The target was Natterin-3 from Hymenoptera, possibly a single domain of it: MPGYKWVRYTGARYWMPGMITVGRDEDGAQLVVARARHHGDMLPAKGKPEHGVAYVAYGGAEVMKHDFEILMPAEFHWIPSRNGQVPPGAIEGGRTNSGETLFIGRTYHHGTPVIGKIHPSHGNLYIAYNGQEIPYREYEVLVQH

The starting design was a 79-residue minibinder: QSIKEQYEEFKEEYMEFGKEYEEELREEGASEEQLKKLREVFKREFLVNLEFYFKNYLGFSKEQLEKVEKLGEKFLASQ

Structure prediction before any mutation:
Amino acid sequence: MPGYKWVRYTGARYWMPGMITVGRDEDGAQLVVARARHHGDMLPAKGKPEHGVAYVAYGGAEVMKHDFEILMPAEFHWIPSRNGQVPPGAIEGGRTNSGETLFIGRTYHHGTPVIGKIHPSHGNLYIAYNGQEIPYREYEVLVQH
Amino acid sequence: QSIKEQYEEFKEEYMEFGKEYEEELREEGASEEQLKKLREVFKREFLVNLEFYFKNYLGFSKEQLEKVEKLGEKFLASQ
Repeated sequence: MPGYKWVRYTGARYWMPGMITVGRDEDGAQLVVARARHHGDMLPAKGKPEHGVAYVAYGGAEVMKHDFEILMPAEFHWIPSRNGQVPPGAIEGGRTNSGETLFIGRTYHHGTPVIGKIHPSHGNLYIAYNGQEIPYREYEVLVQH
Repeated sequence: QSIKEQYEEFKEEYMEFGKEYEEELREEGASEEQLKKLREVFKREFLVNLEFYFKNYLGFSKEQLEKVEKLGEKFLASQ
């Protein structure tokens, strides 16, 4: 059963038809679900295609990536969850280099939506914000119906 | 090329991409229900994609962007 696809953002593809928006950042820029490779991991990311970048949380820090993929259209939903749990249909957003699947989460940090990685074995969503990696025990999980 | 012509080219490219992606998913076994939901997603995301293209890539002024956004809104209302 086909579900969803990831497409590399190249800049030459100046718009991503049917981009799934998840809210706006503090600067008003459109946010999309992205993922990026970093040190052997594939990490869920906060994508900002208007700026040509995505941000991942890694090693206590917020890391800017210029090479990333954007989640292509499908009927997705955000479902509340906590403590590393993910519901049926949760999107596999990445994987650690040790083989653990990471899921896509969203939380509101200071009133602004932020996309991050749900790390089940840690019991957390981690977001990249203001130079830091910040944990949350409660979050929404991206799922596909 | 006029603003209206640029808008029409964007709209046609957006619709064509949606049809091509739909066919790709159909070939991979997507059900007609799944494809109907996909078409609704493309329709829902049309204006955000229009803004990204004209504002971010083409650098339209606020006034120029308002013109293409009105064209896009009329198109959606007719659907």

The site centred on a target loop running from Arg13 to Thr21, flanked by Lys5, Arg24, Pro49, Glu50 and a second loop from Met72 to Glu75. Two binder helices lay across it, with aromatic residues gathered around target Trp15 and salt bridges to target Lys5 and Arg24. The effect of each change to the binder was inferred from predicted complexes, so structures and outcomes alike were computed, not measured.

With F17Y and F52V, the binder was predicted to rank far below the starting design. Binder Phe17 had rested on target Pro17 and Met72, and binder Phe52 on target Tyr14, Trp15, Met19, Pro49 and Glu50. The mutant could not be placed reliably, but an added hydroxyl at one position or a lost ring at the other may have spoiled this packing.

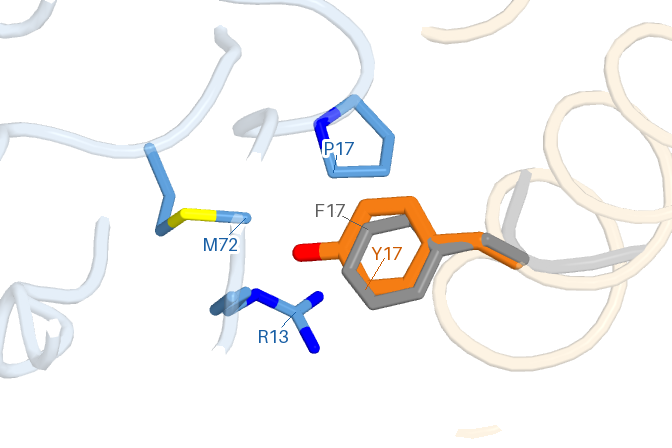
F17Y laid onto the earlier pose near target Pro17 and Met72, with the old side chain gray, the new one orange and target residues blue. These views use one predicted model apiece and draw its polar contacts as dashes; a bond that most other predictions lack is treated as absent in the text.

Grafting Y14F and Y53R onto the starting design loosened its predicted grip. Both binder tyrosines had touched target Trp15, and no dependable pose emerged without them. Arginine may have been a poor, charged substitute in that aromatic cluster, although the hydroxyl removed from binder position 14 could also have mattered.

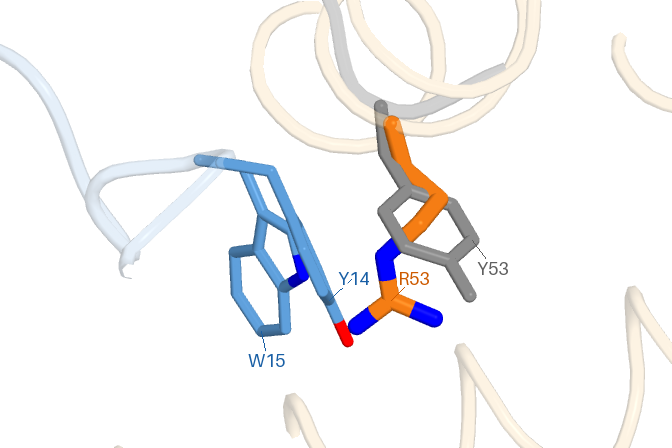
Y53R laid onto the earlier pose beside target Tyr14 and Trp15.

The mutant carrying E28Q and F52Y showed a large loss in computed affinity. Glutamine removed the charge with which binder Glu28 had paired with target Lys5, while tyrosine added a hydroxyl to the well-surrounded ring at binder position 52. Either could explain why the binding mode became uncertain.

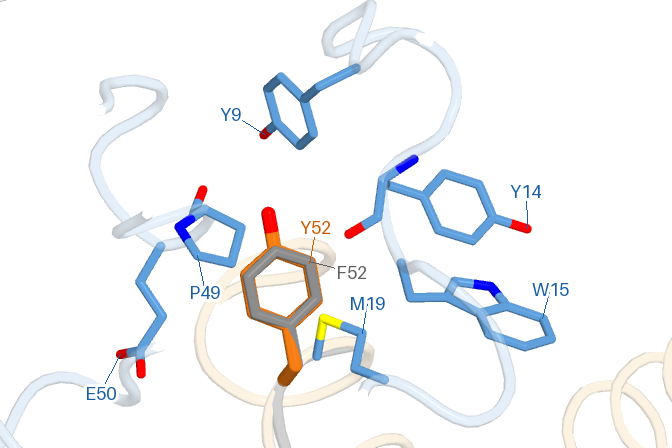
F52Y laid onto the earlier pose among target Trp15, Met19, Pro49 and Glu50.

With E28S and F42L, the binder was expected to rank below the starting design. Serine could not form the salt bridge to target Lys5, and leucine probably covered target Gly18 and Pro73 less fully than binder Phe42 had. The modelled placement was too doubtful to confirm either effect.

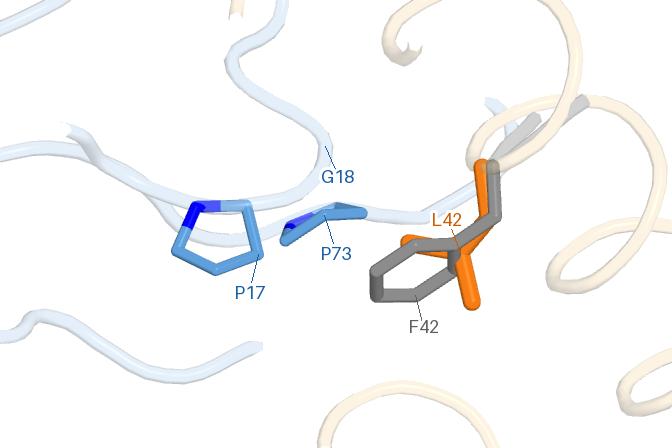
F42L laid onto the earlier pose near target Gly18 and Pro73.

Introducing F10M and F17Y greatly weakened the predicted grip. Binder Phe10 had packed against target Trp15, where flexible methionine might fit less well than a flat ring. This was also the second mutant with Tyr17 to lack a credible pose, which cast suspicion on that mutation without isolating it.

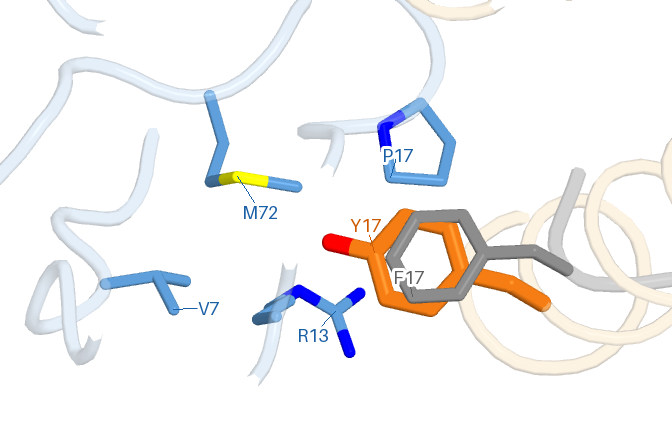
F17Y laid onto the earlier pose near target Val7, Arg13, Pro17 and Met72.

The combination of A30L and E45P brought a large loss in computed affinity. Binder Ala30, in a loop, had made no steady contact, and binder Glu45 had only grazed target residues Gly18 to Thr21, so lost contacts explained little. Proline, which lacks a backbone amide hydrogen, may instead have disrupted the second helix.

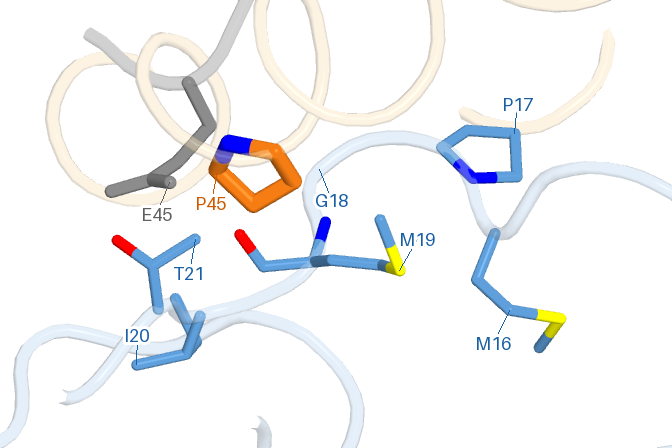
E45P laid onto the earlier pose along target residues Met16 to Thr21.

With N49S and Y57K, the binder was predicted to rank alongside the starting design, which was retained. Binder Ser49 lost the asparagine's hydrogen bond to the backbone of target Gly18 and only brushed target Met16 and Pro17. Binder Lys57 still lay against target Tyr14 and added a backbone hydrogen bond with it, perhaps offsetting that loss.

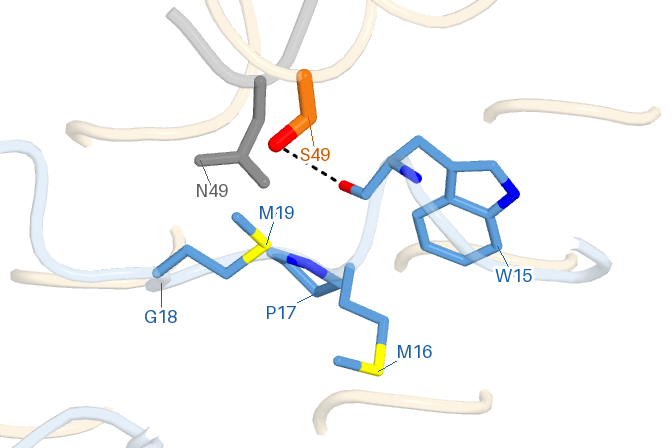
N49S beside target Met16, Pro17 and Gly18.

Grafting E13L and N56V onto the starting design improved its predicted grip, and this mutant became the best design so far. Binder Leu13 gave up a hydrogen bond to target Tyr14 but stayed against Trp15, while binder Val56 kept the contact with target Glu50. Elsewhere, binder Tyr57 reached target Trp15, and binder Tyr14 left target Pro17. Nonpolar side chains may have suited the rim of the aromatic cluster, though neither mutation could be credited alone.

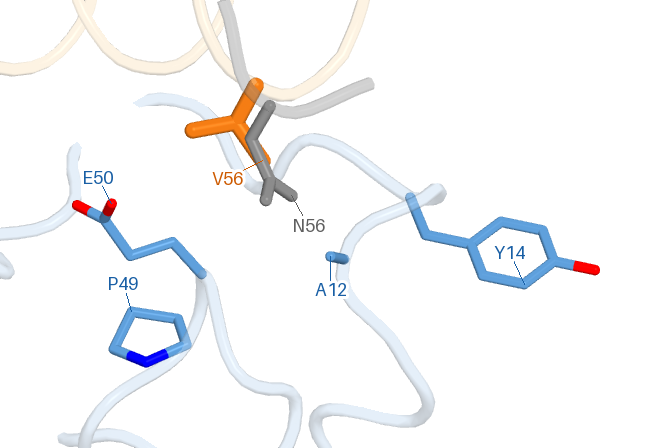
N56V near target Tyr14, Pro49 and Glu50.

Adding V41Y and E45I to this new background gave a loss in computed affinity. Binder Val41 had fitted against target Ile20, Ala74 and Glu75, where tyrosine may have been too bulky. Binder Glu45 had here touched target Ile20 and hydrogen-bonded to the backbone of Thr21, a bond no isoleucine side chain can make. The resulting pose was uncertain.

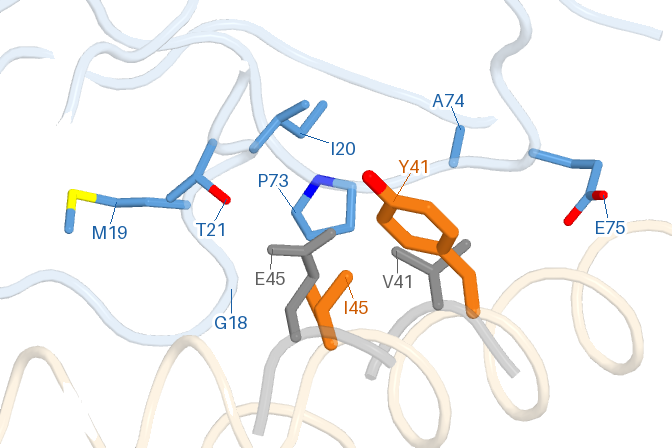
V41Y and E45I near target Ile20, Thr21, Ala74 and Glu75.

With N49W and F52R, the binder was predicted to fall far below the best design so far. Binder Asn49 had hydrogen-bonded to the target backbone at Gly18 and Met19, probably leaving little room for tryptophan. Arginine put a charge where binder Phe52 had met target Trp15, Met19 and Pro49. No trustworthy arrangement was found.

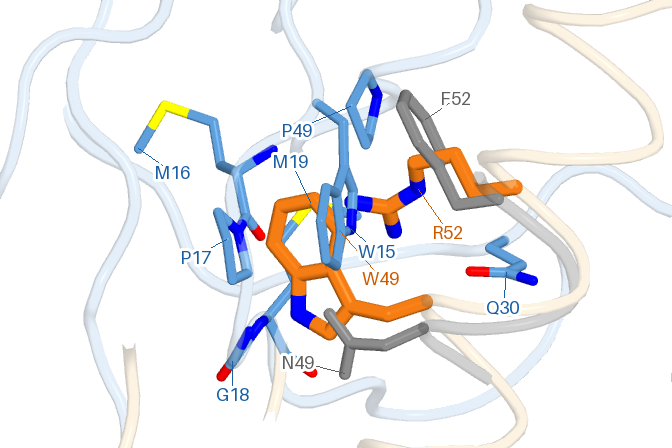
F52R and N49W laid onto the earlier pose near target Trp15, Gly18, Met19 and Pro49.

Introducing F52A and V56H loosened the modelled grip. Binder Ala52 only skimmed target Trp15 and Gln30, while His56 exchanged the contact with target Glu50 for packing and a hydrogen bond with target Arg24. Binder Glu45 also stopped packing against target Ile20. The new bond apparently could not repay the missing ring.

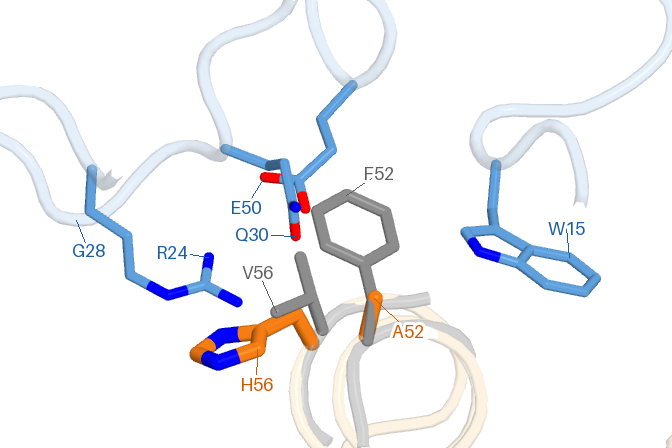
F52A and V56H near target Trp15, Arg24, Gln30 and Glu50, with the old binder laid onto the new pose.

The mutant carrying F10L and F42Q showed a large drop in predicted affinity. It removed one binder ring from target Trp15 and another from target Gly18 and Pro73, and had no well-defined pose. Thinning the nonpolar packing of both helices at once was a plausible cause.

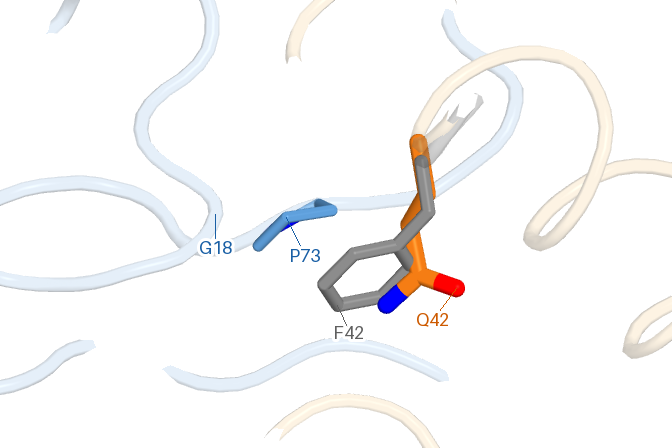
F42Q laid onto the earlier pose beside target Gly18 and Pro73.

With F17A and K37R, the binder was expected to rank level with the best design so far, and neither mutation was kept. Binder Ala17 still touched target Pro17 but no longer Met72, and binder Tyr14 regained target Pro17. Binder Arg37 made only glancing contact with target Glu75 and His145, whereas lysine had packed against Glu75. The ring at position 17 thus seemed dispensable.

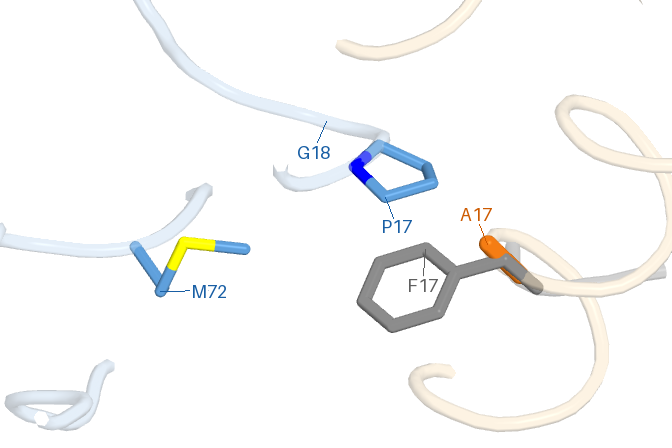
F17A beside target Pro17, Gly18 and Met72.

Grafting E45V and Y53W onto the best design so far greatly loosened its predicted grip. Valine, a poor helix former, could not keep the side-chain hydrogen bond to target Thr21, and tryptophan may have crowded target Trp15, against which binder Tyr53 had rested. Without a reliable pose, both explanations remained tentative.

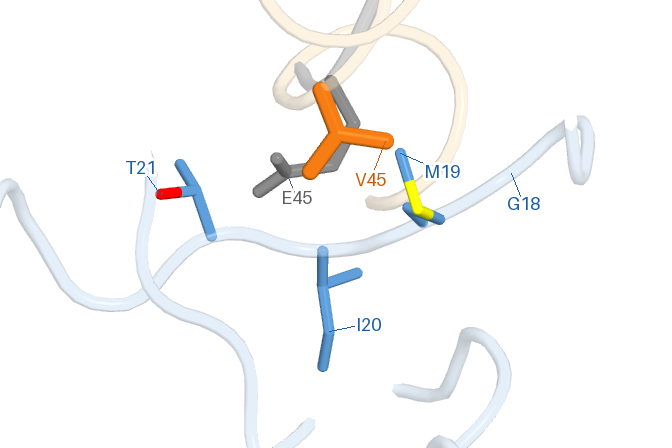
E45V laid onto the earlier pose near target Ile20 and Thr21.

The pair L25E and E28F produced a large loss in computed affinity. Binder Leu25 had packed against target Lys5 while binder Glu28 paired with its charge. The mutant could not be positioned with confidence, suggesting that the nonpolar and acidic roles were not readily swapped.

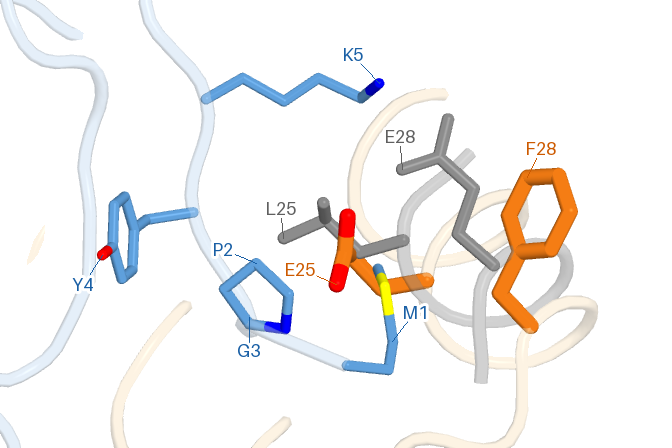
L25E and E28F laid onto the earlier pose near target residues Met1 to Lys5.

With E45S and V48D, the binder was predicted to rank far above the best design so far, and both mutations were kept. Binder Asp48 preserved valine's contact with target Thr21 and added a salt bridge to target Arg24 and a backbone hydrogen bond with target Gln30. Binder Ser45 gave up the bond to target Thr21 and only grazed Met19 and Ile20. Binder Phe52 gained target Arg13, while binder Glu24 and Leu25 ceased packing against target Lys5. The new charge pair was a likely contributor, but its effect was not isolated.

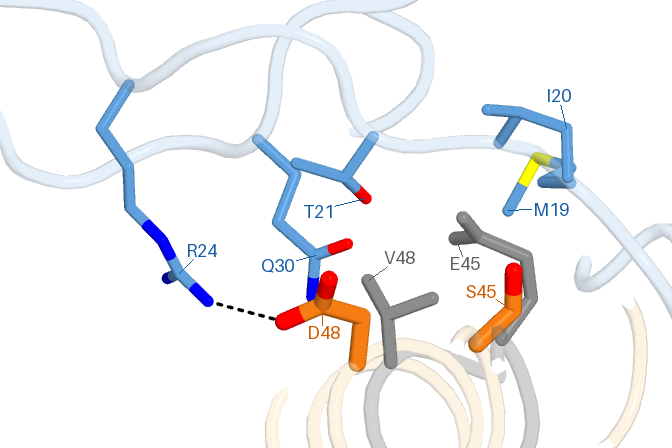
V48D and E45S near target Ile20, Thr21, Arg24 and Gln30.

The best design overall, predicted to bind far better than the start, carried E13L, E45S, V48D and N56V: QSIKEQYEEFKELYMEFGKEYEEELREEGASEEQLKKLREVFKRSFLDNLEFYFKVYLGFSKEQLEKVEKLGEKFLASQ

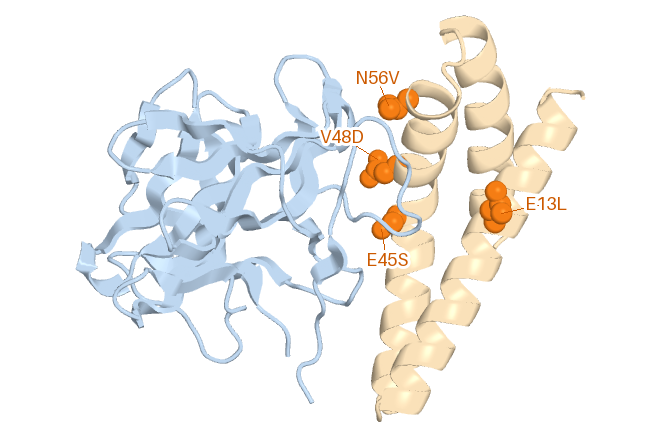
The final complex, with the target pale blue, the binder pale orange and side chains that differ from the start as orange spheres.

The predictions favored a nonpolar cluster around target Trp15, formed by binder Phe10, Leu13, Tyr14, Phe52, Tyr53 and Tyr57, with Val56 nearby and Phe42 covering target Gly18 and Pro73. Every mutant lacking Phe52 or Phe42 fared worse, although mutations always came in pairs. Around this core, the predictions favored acids facing basic residues: binder Asp48 and Glu51 at target Arg24, and binder Glu24 and Glu28 at target Lys5. Small polar side chains suited binder positions 45 and 49, beside the target loop. The changes to avoid, on this paired evidence, were tyrosine at binder position 17, loss of the acid at 28, added bulk at 41, 49 or 53, and proline or a β-branched residue at 45.